Engineer: The target is a plasmid stabilization protein from Bacteroidota: MNIEIRKSFEKDALRLPAPMQVQLSKLIETLIQAKQLSEISSCKKLSGYKNAYRIRMGTYRIGFLFEKETIELVRVLGRKEIYRYFP

The starting binder is an antibody Fv: VH: QVQLVQSGAEVKKPGASVKVSCKASGYTFTDSSMNWVRQATGQGLEWMGWMLTDDGTTGYAQKFQGRVTMTRNTSISTAYMELSSLRSEDTAVYYCARNKNPFLAGSGLRNSVWGQGTTVTVSS VL: QSVLTQPPSVSAAPGQKVTISCSGSSSNIGGLAVYWYQQLPGTAPKLLIYSNNRRPSGIPDRFSGSKSGTSATLGITGLQTGDEADYYCGTGQVTNAFYSVFGGGTKLTVL

Predicted structure:
């Protein structure tokens, strides 16, 4: 699938602990290689939004938008914080 | 089209500093990071660091920590790399490169665009 | 000394196949995606392979990449004289995934 990275995501990723940065990199490689979202077991659509999804990564959550086989990575924040800023 | 145009060649003495400019066009300058990579004559590529162009946040390779400073002027879409305390080993071609974080998405998910290079010669 | 090890040179005749190896460790290639650059004489590097094995638009499919363990390989089939260049592997580091390292480069000669 196609991946676009929003500036906000890049800034969030810079603040991750190094083990989480590595785990994030591996997850992004999985998203690149996947043909469809159903292949991503930790992925969940957010209720009340057309194209908003999240992936669990330890105590962090990755928020993204999905349209026409393109994943736009928006935020990566702690589980307690992400839904204040994403969608 | 996306372009990065760098400043001209520089000749410096040991102990001096050099500041290379990289003017961007064809995209929103504040939407991407800028990387700097150098290449000594007949040698391989050496990554120096990156800068987020919107707020100036940087990450430098350990080898250059304390000698390199990366800055920008967003009003003219220009990035700068300054290397201080120059030595003959710093003689190289210095490249700027637009990249959206080659680690997170692999560099091919973004158009990887490089400047033409700036030759810096350090001679006594 | 480069963090990633590549052979200094390889050569093959036009139409042949060549592979270029890139050896690293668990702290780079073993944990992170690999990319490859082509540098033609007198030019800036050009992205050839990203995400271990994917090609950007405009890169012909005779260029391929793979990764296994702590090693990566660039494959080039149907060699052309225009493929004479230096080839570099690169990746991040597990101590900071935003920091890049490159291999020492491999000069390809087409004879």

How does it sit?

Analyst: Numbering runs sequentially along each chain, without an antibody scheme. In CDR-H2, heavy-chain Asp54 and Asp55 form salt bridges with target Lys11, while Trp50 and Leu52 lie against target Leu14. CDR-H3 reaches target Ile5, Glu10, Ile28 and their neighbours. The light chain covers helical target residues, including Gln21, Val22, Glu29 and Ile32. All structures and binding effects here are computed, and none has been tested experimentally.

Engineer: What does light-chain A97P do?

Analyst: Ala97, in CDR-L3, rests against target Gln21. The modelled interface improves, and this candidate becomes the parent, the design that further edits build on. Proline keeps that contact and adds target Val22, perhaps also steadying the loop. Among other shifts, heavy-chain Lys100 gains a salt bridge with target Glu4.

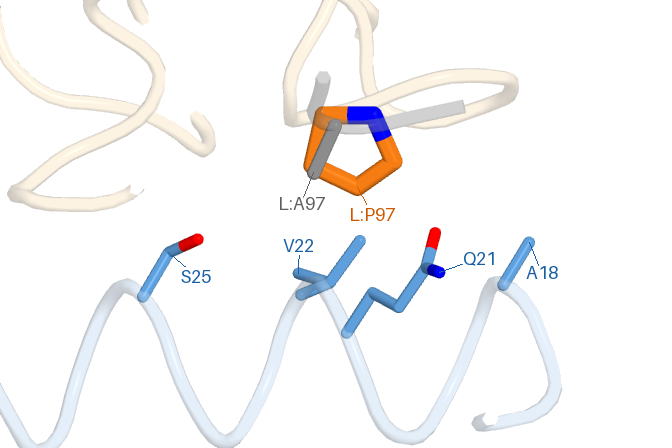
Light-chain A97P near target Gln21 and Val22, with the old side chain gray, the new one orange and target residues blue. Dashes in these pictures mark polar contacts in a single prediction; the text counts only contacts that most of the models share.

Engineer: And heavy-chain A105F with L109R?

Analyst: Neither CDR-H3 residue touches the target consistently in the parent. The candidate is expected to be a weaker binder. Phe105 reaches target Gln21 and Ser25, but Arg109 finds no steady partner, and the losses include the salt bridge from heavy-chain Lys100 to target Glu4. The pair may shift the loop at the expense of existing contacts.

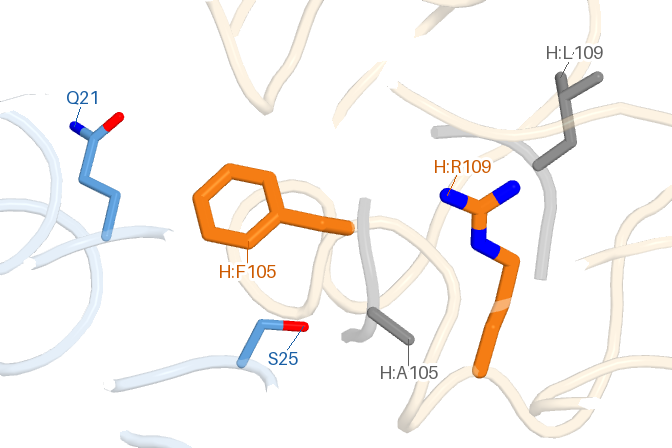
Heavy-chain A105F and L109R with target Gln21 and Ser25, the parent overlaid on the new pose.

Engineer: What about light-chain V94F?

Analyst: Val94, in CDR-L3, sits against target Val22. The edit is predicted to destabilize the complex greatly. No reliable binding arrangement emerges, so I can only infer that an aromatic ring is too large for the space valine fills.

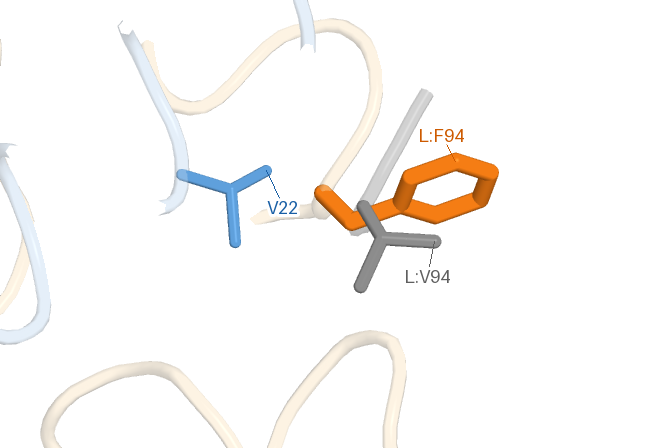
Light-chain V94F beside target Val22.

Engineer: How do heavy-chain D55W and P102K fare together?

Analyst: Asp55 pairs with target Lys11, and Pro102, in CDR-H3, lies against target Glu10. The modelled interface deteriorates sharply, leaving the binder's placement uncertain. Removing a negative charge beside lysine could be costly, as could freeing a loop that proline restrained, but the effects cannot be separated.

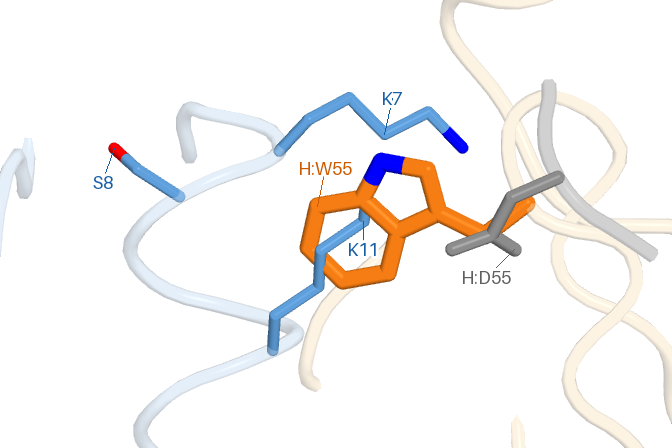
Heavy-chain D55W overlaid on the parent's pose, near target Lys7 and Lys11.

Engineer: What happens with heavy-chain D31G and A105W?

Analyst: Asp31, in CDR-H1, grazes target Lys7, while Ala105 has no regular partner. The pair is predicted to destabilize the complex. Gly31 remains peripheral and Trp105 meets target Ser25 and Ile28, but heavy-chain Phe103 loses target Leu14. As with Phe105, a large ring may disturb CDR-H3, though each came with another edit.

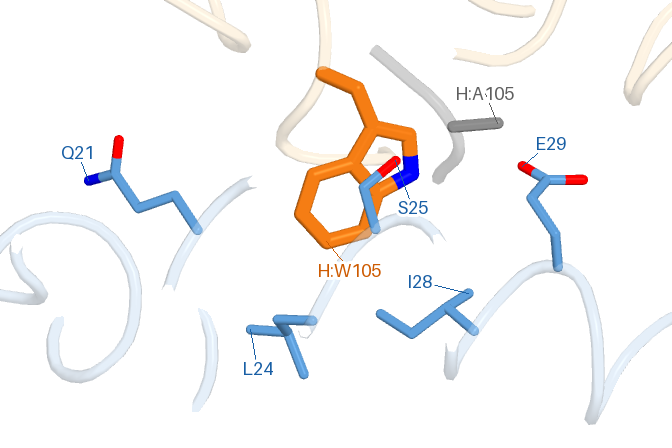
Heavy-chain A105W near target Ser25 and Ile28, the parent overlaid on the new pose.

Engineer: And heavy-chain T53P with light-chain G30L?

Analyst: Thr53, in CDR-H2, only brushes target Lys7, and Gly30, in CDR-L1, makes no lasting contact. This candidate is expected to be a much weaker binder, and its position is unresolved. The old contacts don't explain that. Loop shape might, since proline restricts the backbone and glycine permits turns that leucine disfavors.

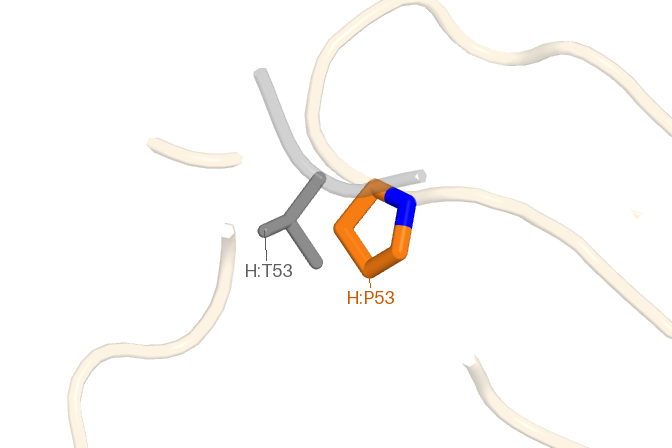
Heavy-chain T53P, with no target residue close enough to show.

Engineer: What does heavy-chain D54Y do?

Analyst: Asp54 lies against target Lys7 and forms a salt bridge with target Lys11. The modelled interface deteriorates severely. No trustworthy new contacts can be read, but neutral, bulky tyrosine probably suits these lysines less well than a compact acid.

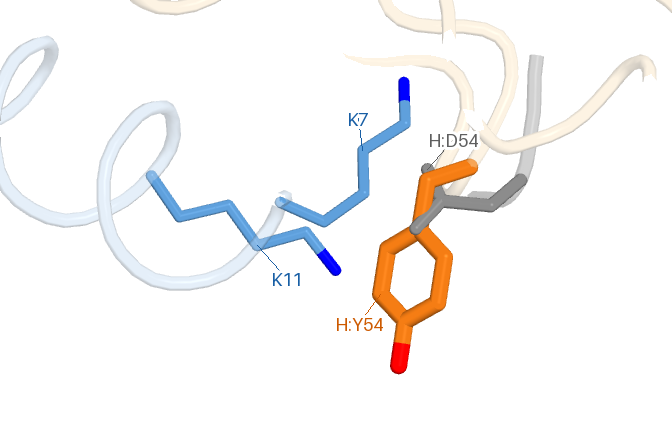
Heavy-chain D54Y overlaid on the parent's pose, beside target Lys7 and Lys11.

Engineer: How about heavy-chain T30L with L104F?

Analyst: Thr30, in CDR-H1, skims target Lys7, and Leu104, in CDR-H3, contacts target Ile5 and Ile28. Predicted binding is essentially unchanged, so the parent stays. Leu30 remains marginal, while Phe104 keeps leucine's partners and adds target Phe9 and Leu24. This hydrophobic patch seems to accept either side chain without rewarding extra contact.

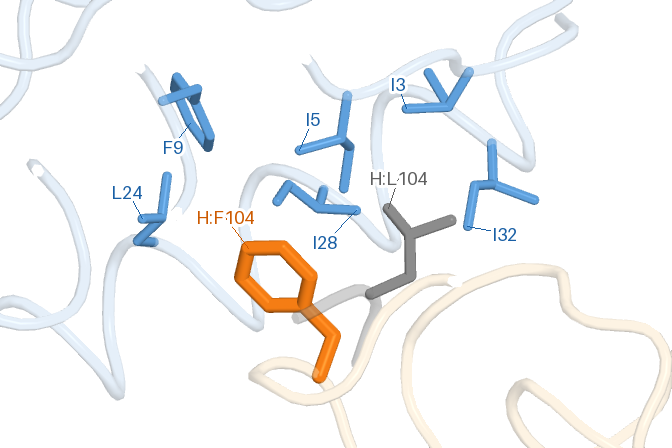
Heavy-chain L104F among target Ile5, Phe9, Leu24 and Ile28.

Engineer: And heavy-chain L52Y with light-chain P97L?

Analyst: Leu52 lightly touches target Lys7, Glu10 and Leu14, while Pro97 rests on target Gln21 and Val22. Together the edits are predicted to destabilize the complex greatly, with no dependable placement. Both enlarge side chains facing the target, so crowding at either site is plausible.

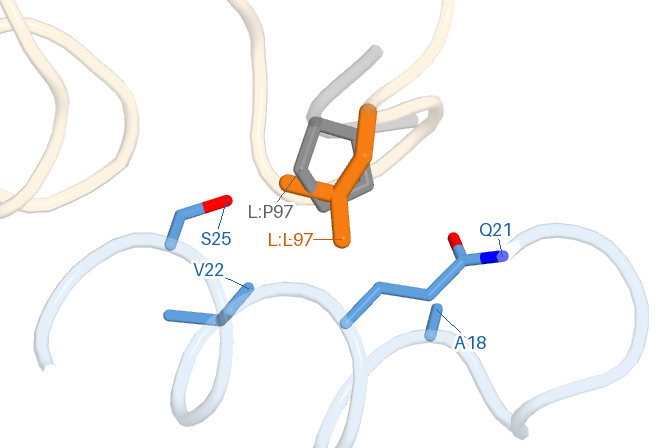
Light-chain P97L overlaid on the parent's pose, near target Gln21 and Val22.

Engineer: What comes of heavy-chain D55Y with light-chain R54H?

Analyst: Asp55 pairs with target Lys11, and Arg54, in CDR-L2, lies along target Ile32 and Gln33. The candidate is expected to be a weaker binder. His54 keeps arginine's partners, but Tyr55 merely leans on the lysine, and heavy-chain Asp54 switches its salt bridge to target Lys7. Lost charge pairing at target Lys11 may be responsible, although hydrogen bonds elsewhere also disappear.

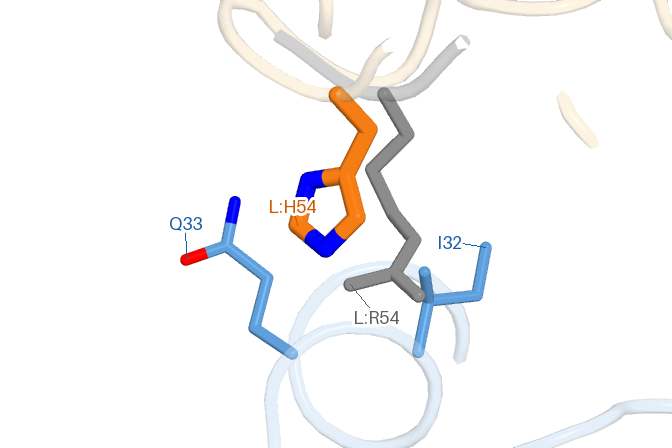
Light-chain R54H beside target Ile32 and Gln33.

Engineer: What about light-chain G31N and Q93E?

Analyst: Gly31, in CDR-L1, just reaches target Val22 and Lys26, while Gln93, in CDR-L3, has no steady partner. The pair is predicted to stabilize the complex, and both edits join the parent. Asn31 lies against target Lys26 and hydrogen-bonds to it, while Glu93 stays unengaged. That new bond plausibly outweighs backbone hydrogen bonds lost elsewhere, though the added negative charge could also contribute.

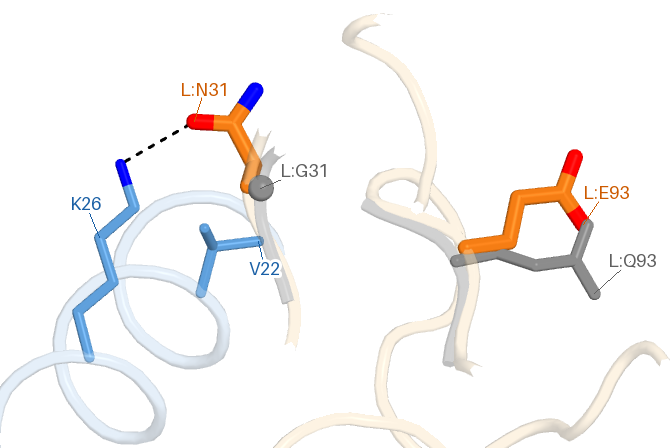
Light-chain G31N and Q93E with target Val22 and Lys26.

Engineer: And heavy-chain L52I with R110N?

Analyst: Leu52 now rests on target Leu14, and Arg110, in CDR-H3, makes no persistent contact. The modelled interface holds about level, and neither edit is kept. Ile52 touches the same leucine, and Asn110 finds no partner. Isoleucine probably substitutes adequately because it matches leucine's size and hydrophobicity.

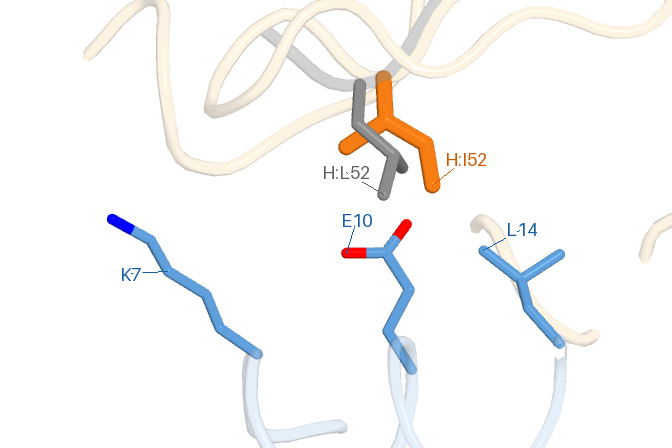
Heavy-chain L52I near target Lys7, Glu10 and Leu14.

Engineer: What if light-chain P97A restores the alanine?

Analyst: Pro97 here contacts target Ala18, Gln21 and Val22. The candidate is expected to bind about as well, so the parent retains proline. Ala97 touches only target Gln21 but adds a backbone hydrogen bond to it, which may compensate. Proline's earlier advantage apparently depends on the surrounding sequence.

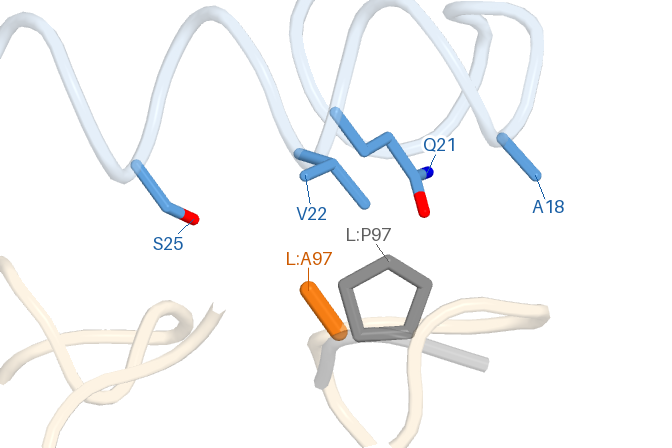
Light-chain P97A beside target Ala18, Gln21 and Val22.

Engineer: How does heavy-chain D54T fare?

Analyst: Asp54 has its salt bridge to target Lys11 in this parent. The edit is predicted to destabilize the complex substantially. Thr54 only grazes target Lys7, and heavy-chain Asp55 also loses its bridge to target Lys11. Threonine is close to aspartate in size, which points to the missing charge.

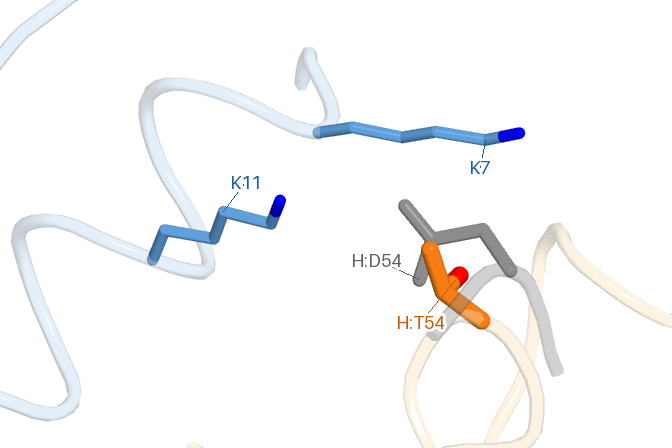
Heavy-chain D54T near target Lys7 and Lys11.

Engineer: And heavy-chain D54I?

Analyst: It replaces the same partner of target Lys11. The candidate is expected to be a far weaker binder and cannot be placed with confidence. Isoleucine's side chain offers neither charge nor hydrogen bonding, presumably a poor match for lysine's ammonium group.

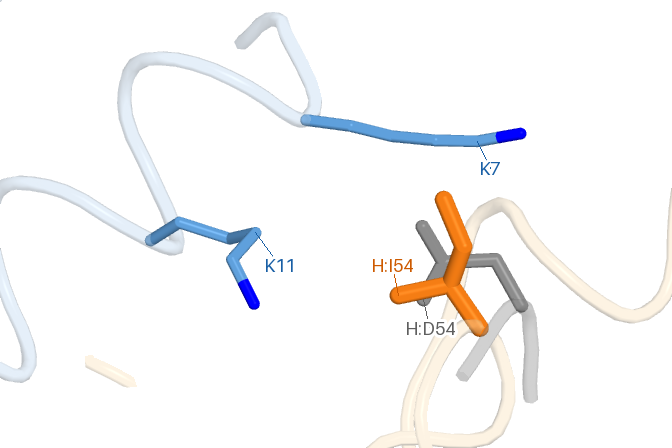
Heavy-chain D54I near target Lys7 and Lys11.

Engineer: What does heavy-chain D54Y do on the current parent?

Analyst: Again the outgoing aspartate pairs with target Lys11. The modelled interface deteriorates sharply. This time Tyr54 settles against that lysine, without a salt bridge. With polar, aliphatic and aromatic replacements all faring badly, negative charge is the likeliest requirement.

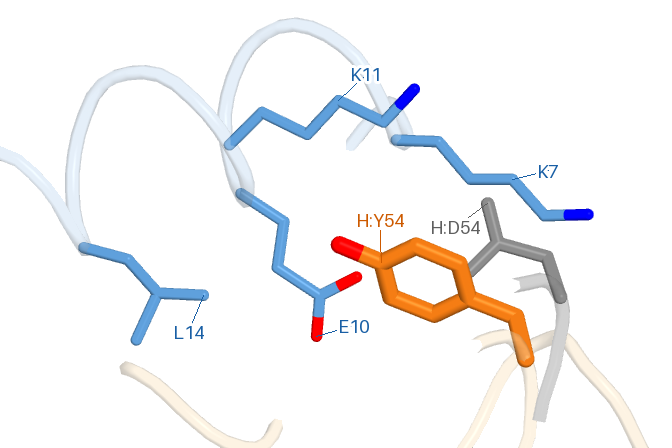
Heavy-chain D54Y with target Lys7, Glu10, Lys11 and Leu14.

Engineer: How about heavy-chain W50R with P102F?

Analyst: Trp50 lies against target Leu14, and Pro102 against target Glu10. The candidate is expected to be a stronger binder and becomes the parent. Arg50 scarcely reaches the leucine, but Phe102 covers both target residues and makes a backbone hydrogen bond with Glu10. Heavy-chain Phe103 also gains target Ile5. The new ring may take over tryptophan's hydrophobic role, though neither edit appears alone.

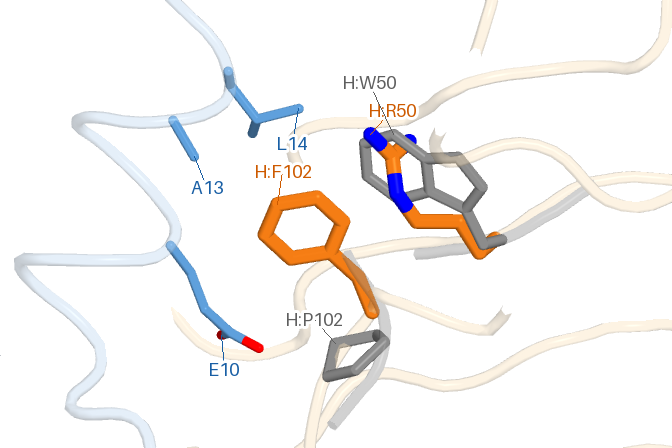
Heavy-chain P102F and W50R near target Glu10, Ala13 and Leu14.

Engineer: Which design ranks highest overall?

Analyst: That one, carrying heavy-chain W50R and P102F with light-chain G31N, Q93E and A97P. It is expected to be a much stronger binder than the start, and its interface is confidently predicted.

Its sequence is: VH: QVQLVQSGAEVKKPGASVKVSCKASGYTFTDSSMNWVRQATGQGLEWMGRMLTDDGTTGYAQKFQGRVTMTRNTSISTAYMELSSLRSEDTAVYYCARNKNFFLAGSGLRNSVWGQGTTVTVSS VL: QSVLTQPPSVSAAPGQKVTISCSGSSSNIGNLAVYWYQQLPGTAPKLLIYSNNRRPSGIPDRFSGSKSGTSATLGITGLQTGDEADYYCGTGEVTNPFYSVFGGGTKLTVL

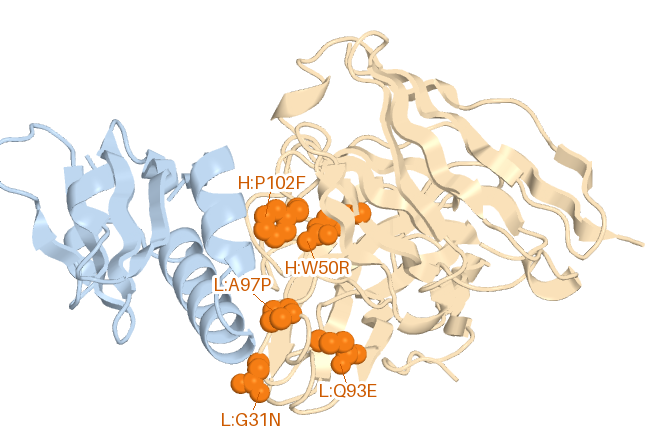
The whole final complex, with the target pale blue, the binder pale orange and side chains that differ from the start as orange spheres.

Engineer: So what does this target want from a binder?

Analyst: Most clearly, the predictions favor negative charge facing target Lys11. Single edits support heavy-chain Asp54, while the case for Asp55 rests on paired edits. Nearby, they favor hydrophobic cover, with heavy-chain Phe102, introduced alongside Arg50, on target Glu10 and Leu14, and heavy-chain Phe103 on target Ile5, Phe9 and Ala13.

Facing target Gln21 and Val22, they favor compact light-chain residues, valine at 94 and proline or alanine at 97, beside the ring of Phe98. Polar groups carry the rest: light-chain Asn31 hydrogen-bonds to target Lys26, while light-chain Ser51, Asn53 and Arg54 engage the patch formed by target Glu29, Ile32 and Gln33.

They disfavor neutralizing the CDR-H2 aspartates or putting phenylalanine at light-chain 94. Paired edits also caution against large rings at heavy-chain 52 and 105, proline at heavy-chain 53, and leucine at light-chain 30 or 97. In these models, extra contact alone is no guarantee of improvement, so preserve the charge pairing and fit before adding bulk.